# Substitutions in a nanobody against a Chloroflexota ABM domain protein

The target, an ABM domain-containing protein from Chloroflexota: MSAREEAAMYVSILTGRVAKENWVPLERSFEKEVTKRPPKGLMDSYLVQSEDDPASWQVVSIWATKAEFKDFEKTEQANVFVELLCDGGTVPNRLGYVTVGRYERV

The starting nanobody: EVKLVESGGGLVQPGGSLRLSCAASGSTSGIFLMGWYRQTPGKQRDLVADIRKSGKTYYGDSVKGRFTISRDNTKNTVYLQMNSLKPEDTAVYYCYGWDRSLDLYWGQGTQVTVSS

Structure prediction before any mutation:
Amino acid sequence: MSAREEAAMYVSILTGRVAKENWVPLERSFEKEVTKRPPKGLMDSYLVQSEDDPASWQVVSIWATKAEFKDFEKTEQANVFVELLCDGGTVPNRLGYVTVGRYERV
Amino acid sequence: EVKLVESGGGLVQPGGSLRLSCAASGSTSGIFLMGWYRQTPGKQRDLVADIRKSGKTYYGDSVKGRFTISRDNTKNTVYLQMNSLKPEDTAVYYCYGWDRSLDLYWGQGTQVTVSS
Repeated sequence: MSAREEAAMYVSILTGRVAKENWVPLERSFEKEVTKRPPKGLMDSYLVQSEDDPASWQVVSIWATKAEFKDFEKTEQANVFVELLCDGGTVPNRLGYVTVGRYERV
Repeated sequence: EVKLVESGGGLVQPGGSLRLSCAASGSTSGIFLMGWYRQTPGKQRDLVADIRKSGKTYYGDSVKGRFTISRDNTKNTVYLQMNSLKPEDTAVYYCYGWDRSLDLYWGQGTQVTVSS
């Protein structure tokens, strides 16, 4: 891994399937968690629902560095976010990305 | 590293009960879900039950109402109370656990045999 990749912003996408009766509890639980003190390095966090498949939900988080994300993964707070997207007999999937290009509107 | 150790399996008559235990040791603070799968020879693995760190539970349709999963937070131990056992419940029962990095851990399995 290059030094550029280590210093790049990191994107974590958790994807899970959530039944309709749990959509409102999910939204409320996410809101409760994001009003707490944010973890070091977290820049943005989004809870999104797929328009094409409304049972599919994601927590998209943007981190200043991968290392800060990995430090976050060691905390109890990380358990809460993973559990938000657990429903029925399913466990969420995670994909991680390093940024390779960015547009920032001023 | 997480290790999962099952116990409590055995031979029981139809209509009987068994209680399985799964003790987690090692780096257990990251585990957010523990549960049980079962394997019958020649069939796909069957998700029996799981319990989240929050206490929320899930049960497979074939065991709902007969099995109860619970967690002892002080011992990092999960229990499966199996009541009204049927011959169809005969299987190897595997404890499993997911941590928040989405690593999956398995126990060695414990045999449950329901036969007259």

The site includes the target's helical residues E73, N79, V82 and E83, the loop from C86 to P92, and strand residues L14, N93 and R94. All three CDRs reach it, and framework L47 rests against the target's G89. Numbering is sequential along each chain, with no antibody scheme.

The structures and binding effects here are all computed and would need testing at the bench. Each mutant is compared with its parent, the best design up to that point.

## K53R

The K53R mutant should bind less avidly than the parent. In CDR2, K53 forms a salt bridge with the target's E76. Arginine keeps the charge but cannot be placed reliably, which suggests that charge alone is not enough.

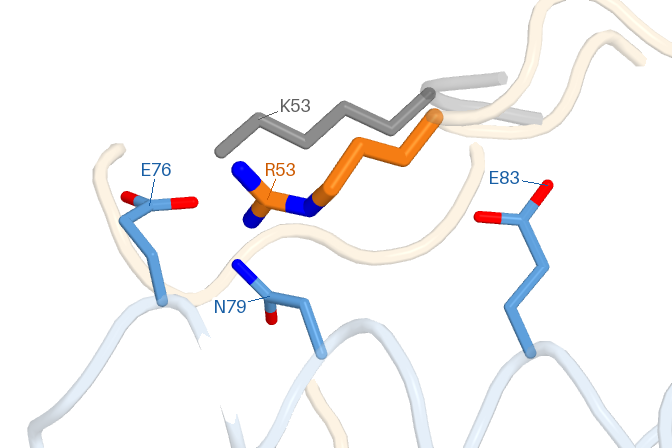
K53R laid onto the parent's pose near target E76, N79 and E83, with the old side chain gray, the new one orange and the target blue. These views use one predicted model apiece and draw its polar contacts as dashes; only those that persist from model to model count as bonds in the text.

## R52K/R100H/S101R

With R52K/R100H/S101R, the binder likely ranks below the parent. CDR2's R52 lies against target E83 and hydrogen-bonds to the G88 backbone. In CDR3, S101 only grazes target E73, but R100 hydrogen-bonds to N79 and the backbone of E73 through T75. Histidine probably cannot match that reach, though the mutant's uncertain pose leaves the cause open.

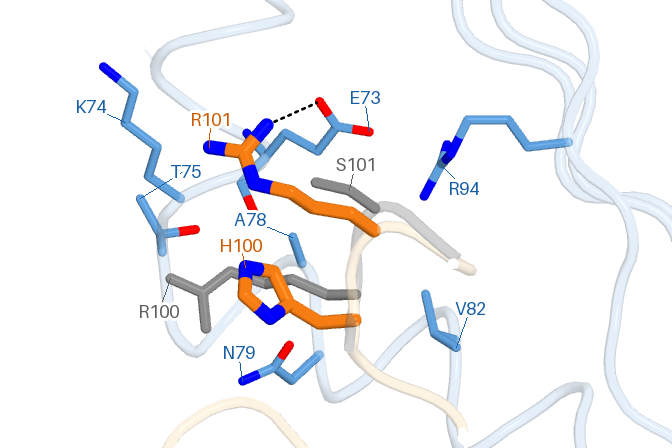
R100H and S101R near target E73, T75 and N79.

## R52T/S54N/Y58T

Predicted affinity decreases with R52T/S54N/Y58T. In the parent's CDR2, S54 joins R52 at target E83, hydrogen-bonding through both side chain and backbone, while Y58 covers G88 and G89. No dependable complex emerges, perhaps because the threonines are too short to hold that loop.

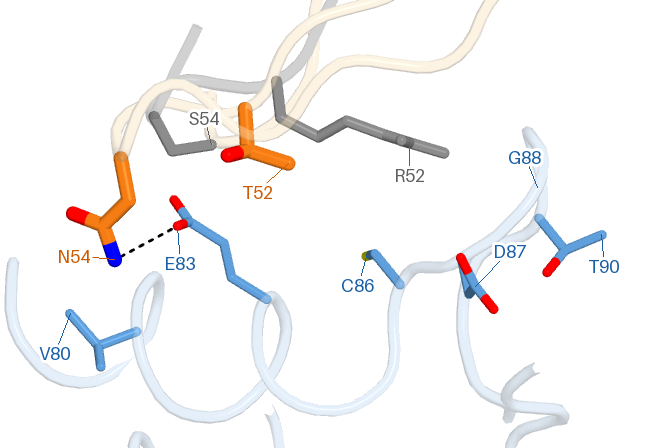
R52T and S54N near target E83, D87 and G88.

## S54Y/S101D/L102I

Swapped into the parent, S54Y/S101D/L102I severely impairs predicted binding. Tyrosine may crowd target E83, aspartate brings like charge toward E73, and isoleucine reshapes the CDR3 side chain resting on target N93 and R94. Without a trustworthy pose, these effects cannot be separated.

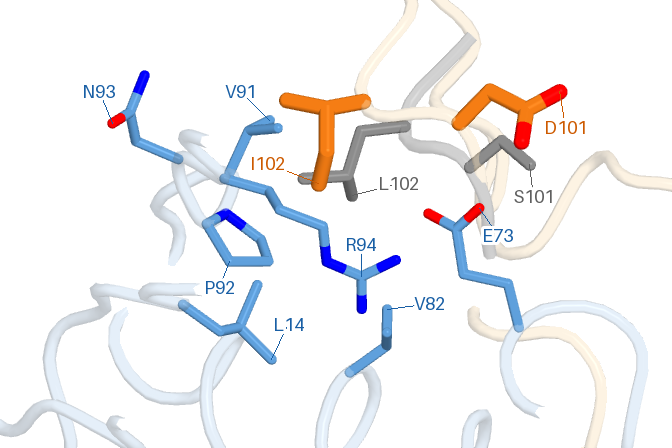
L102I and S101D near target E73, N93 and R94.

## K53H/Y58H

The K53H/Y58H mutant should bind about as avidly as the parent, in a shifted pose. H53 gives up the salt bridge to target E76, and H58 only brushes the target loop. Other contacts rearrange: the binder's R52 pairs with target D87, and its Y96 takes over V91 as W98 moves to L14. The gains seem to offset the losses, and the parent stays.

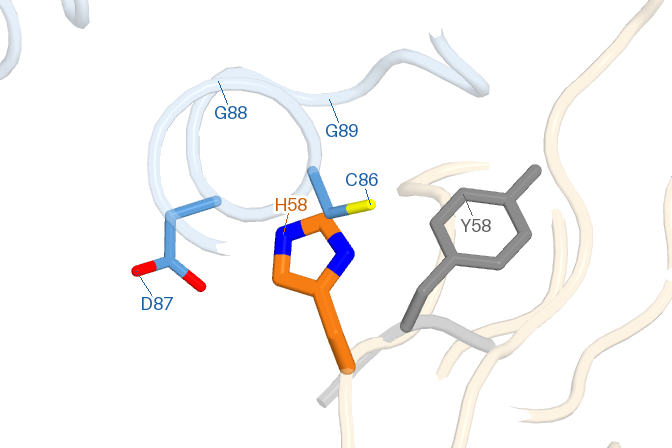
Y58H beside target C86, D87, G88 and G89.

## S29V/S54Y/Y58F

With S29V/S54Y/Y58F, the binder likely ranks far below the parent and has no clear docking mode. CDR1's S29 only skims target E76 and N79, and F58 retains the ring that covers the glycines. S54Y, now in a second poor mutant, is a reasonable suspect but is never tested alone.

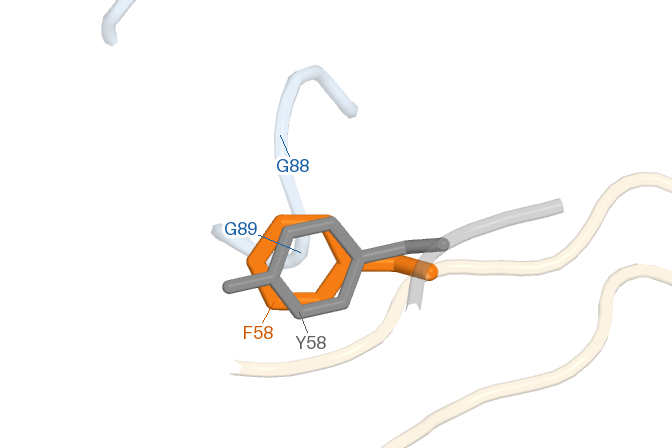
Y58F beside target G88 and G89.

## S54T/K56L

Modelled affinity falls sharply with S54T/K56L, and the pose is unresolved. Threonine keeps a hydroxyl, but its methyl group may disturb the hydrogen bonds to target E83. Leucine removes a positive charge from CDR2, where K56 lightly contacts target N22 and D87. Either could matter.

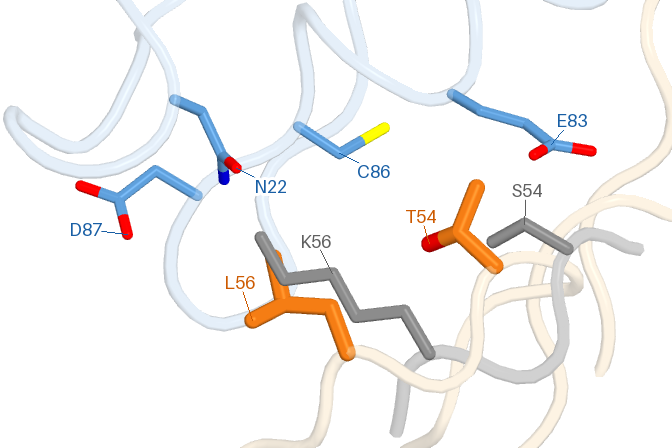
S54T and K56L near target N22, E83 and D87.

## W98L

On its own, W98L greatly weakens predicted binding. CDR3's W98 sits against target V91, and with leucine the complex is no longer well defined. This particular CDR3 may need the large ring to hold its place.

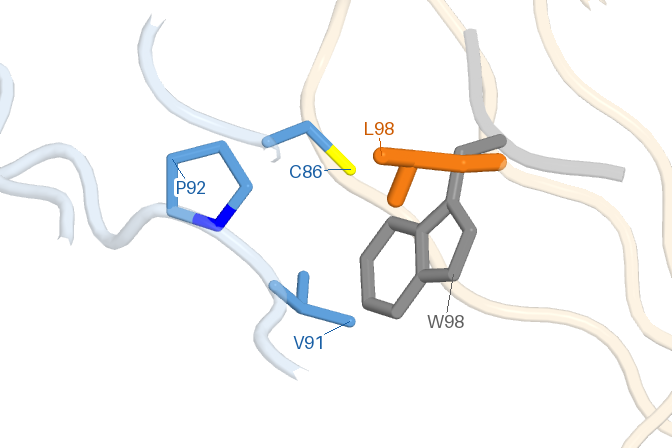
W98L near target C86, V91 and P92.

## D99T/R100H/S101R

The D99T/R100H/S101R mutant should bind more avidly, and it becomes the parent. H100 trades arginine's backbone hydrogen bonds for a seat against target N79, V82 and E83, hydrogen-bonding to E83. Neither T99 nor R101 makes a steady contact. The binder's L102 gains target P92 and R52 moves onto C86, while the K53 salt bridge and S54's side-chain bond to E83 disappear.

R100H/S101R fared worse alongside R52K, so its effect depends on its company. Removing D99's charge may help near this acidic surface, or may reshape CDR3.

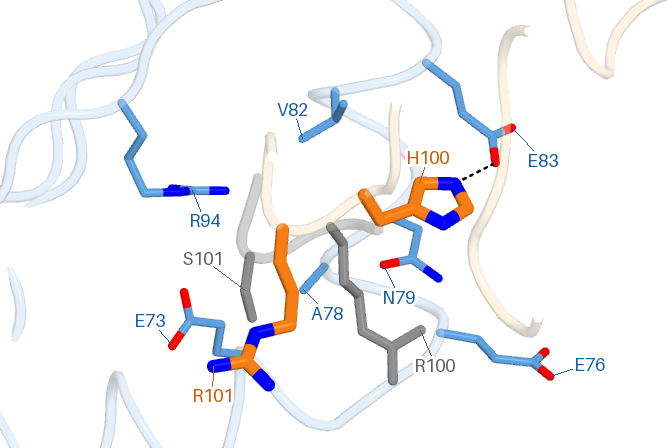
R100H and S101R near target E73, N79, V82 and E83.

## F32A/W98F/L102T

With F32A/W98F/L102T, the binder likely ranks far below its new parent, with no credible pose. CDR1's F32 covers target V82, C86 and V91, W98 also meets V91, and L102 lies along P92 to R94. Shrinking them together presumably strips too much nonpolar surface from the interface.

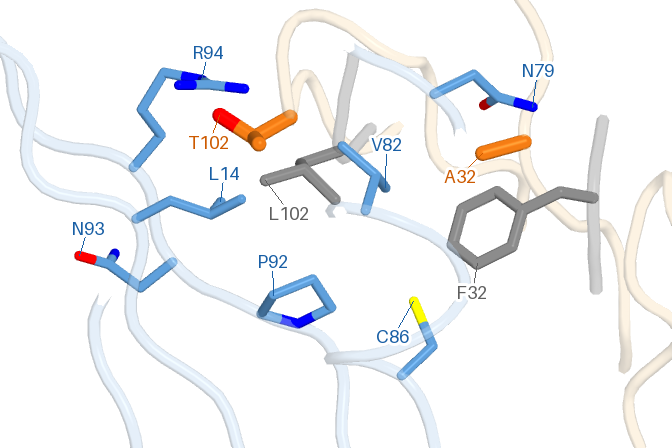
L102T and F32A near target V82, C86, P92 and R94.

## W98L

Predicted affinity increases with W98L in this background, and the substitution is kept. Leucine retains the contact with target V91. The binder's R52 exchanges its packing against target C86 for a hydrogen bond to the E83 backbone, and H100 leaves V82. Only positions 99 to 101 differ from the earlier W98L mutant, so the remodelled CDR3 apparently changes what fits at 98.

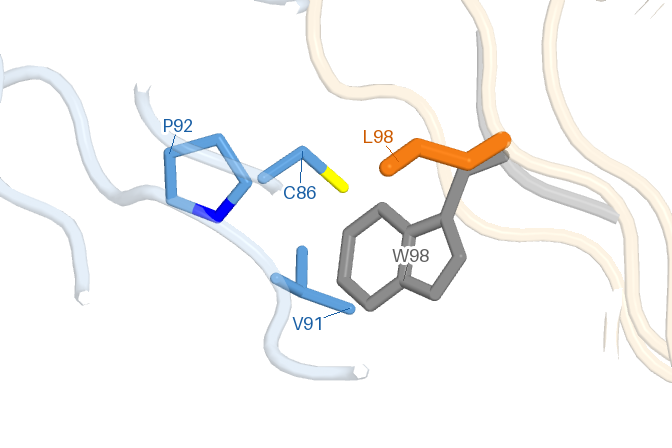
W98L beside target C86, V91 and P92.

## K56E

Reversing a charge with K56E leaves predicted binding about the same, and it is not kept. K56 only grazes target N22 here, and glutamate finds no steady partner, while framework Y37 gains a hydrogen bond to the target's G89 backbone. Position 56 seems to contribute little in this parent.

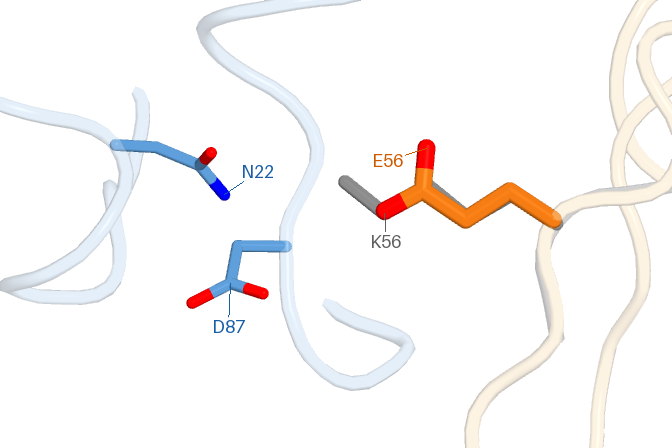
K56E near target N22 and D87.

## Y58L/L102N

The Y58L/L102N mutant should bind far less avidly, and its placement is uncertain. It removes the ring from target G88 and puts a polar amide where leucine lies along P92, N93 and R94. Both plausibly cost packing.

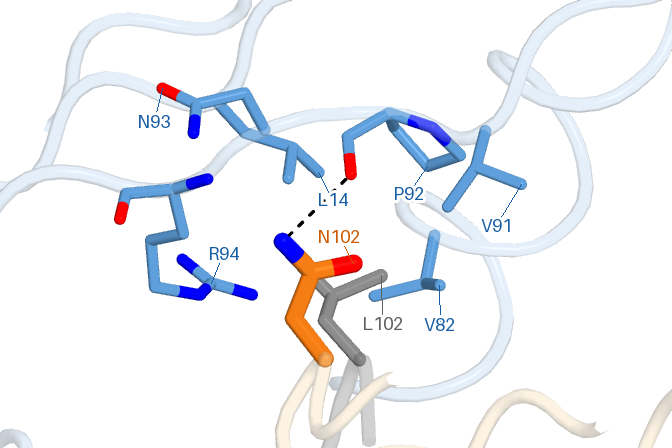
L102N near target P92, N93 and R94.

## K56Y/H100S/R101Y

With K56Y/H100S/R101Y, the binder likely ranks far below the parent and docks ambiguously. Serine is probably too short to replace H100 at target N79 and E83. The tyrosines remove positive charges, including that of R101, which now lies against target E73. No single substitution can be blamed.

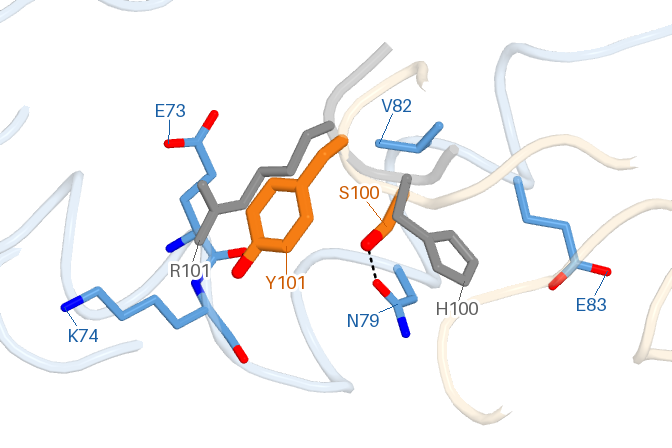
H100S and R101Y near target E73, N79 and E83.

## R52Q

Predicted affinity is roughly maintained with R52Q, so the parent stays. R52 hydrogen-bonds to the backbone of target E83 and C86, and glutamine keeps the C86 bond. In this setting, donating a hydrogen bond appears to matter more than carrying a charge.

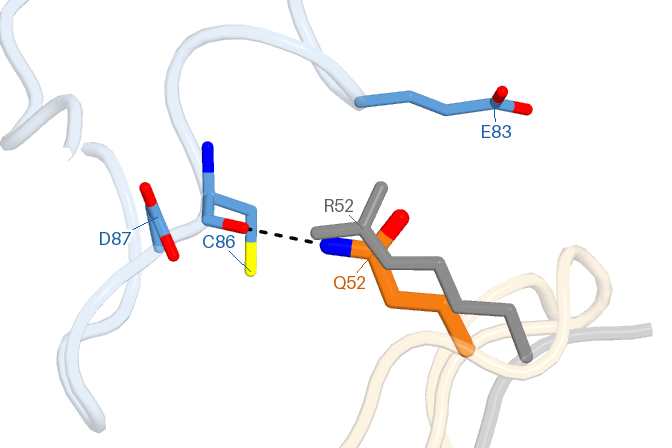
R52Q beside target E83, C86 and D87.

## L102K

The single substitution L102K badly impairs predicted binding. Lysine still lies against target P92 and R94, but loses N93 and brings its positive charge close to R94's. Repulsion and poorer nonpolar packing are the likely causes. Although much of this site is acidic, the local charge here is positive.

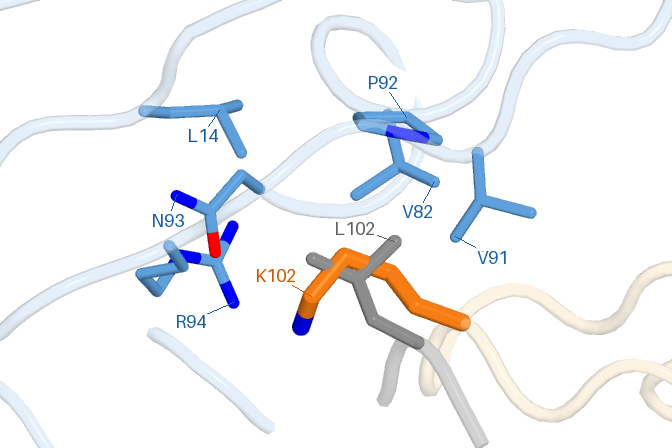
L102K beside target P92, N93 and R94.

## R52K/L98F

The R52K/L98F mutant should bind more avidly than the parent, and it is carried forward. K52 preserves the hydrogen bonds to the backbone of target E83 and C86, while F98 extends the V91 contact to P92. The added packing is an attractive explanation, but neither substitution is isolated. Both residues appeared in earlier, poorer mutants, again showing the weight of context.

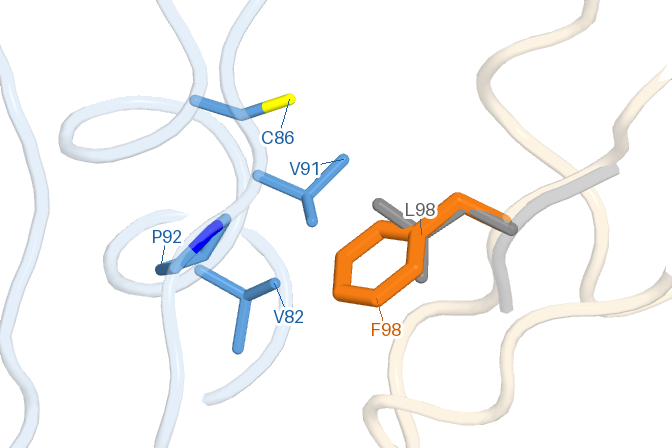
L98F beside target V82, V91 and P92.

## Y58R/F98Y/L102G

With Y58R/F98Y/L102G, the binder likely ranks far below the parent, and no convincing pose remains. Arginine replaces the ring over target G88 and G89, and tyrosine adds a hydroxyl near nonpolar V91 and P92. Glycine deletes the side chain touching target V82 and P92 to R94, plausibly the heaviest loss.

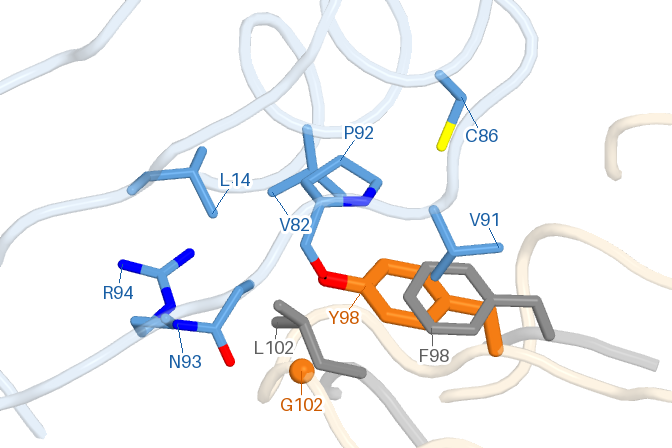
F98Y and L102G near target V82, V91, P92 and R94.

## The resulting design

The best design carries R52K/W98F/D99T/R100H/S101R: EVKLVESGGGLVQPGGSLRLSCAASGSTSGIFLMGWYRQTPGKQRDLVADIKKSGKTYYGDSVKGRFTISRDNTKNTVYLQMNSLKPEDTAVYYCYGFTHRLDLYWGQGTQVTVSS

It is predicted to bind far better than the starting nanobody, with a confidently modelled interface. In that model, the binder's K56 and R101 form salt bridges with target D87 and E73, respectively.

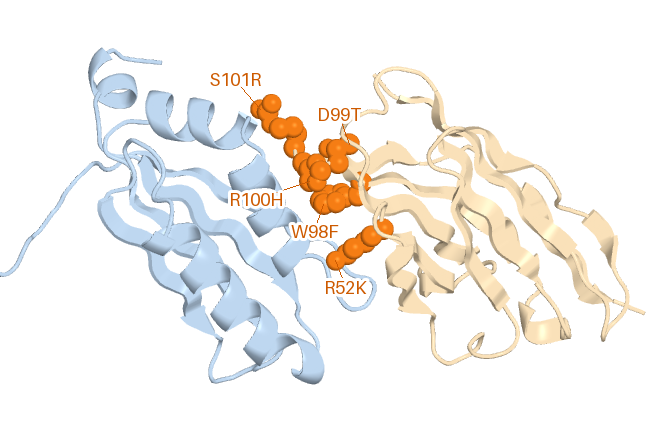
The whole complex, with the target pale blue, the binder pale orange and side chains that differ from the start as orange spheres.

## What this target wants

The predictions favor nonpolar side chains over the target's V82, C86, V91 and P92, supplied by the binder's F32, F98 and L102. Leucine also serves at 98 once CDR3 is remodelled. The binder's Y58 and L47 cover the target's glycine turn at G88 and G89.

Around that core, the models favor a hydrogen-bond donor at binder position 52 for the target's E83 and C86 backbone, and histidine at 100 against N79 and E83. Positive charges at 101 and 56 suit target E73 and D87, though 56 tolerated reversal in an earlier parent.

The clearest thing to avoid is positive charge at binder position 102, next to target R94. Mutants that replace S54, or shrink F32 or L102, also fare poorly in the predictions, though always alongside other substitutions. Finally, as W98L shows, a substitution is worth retesting after its neighbours change.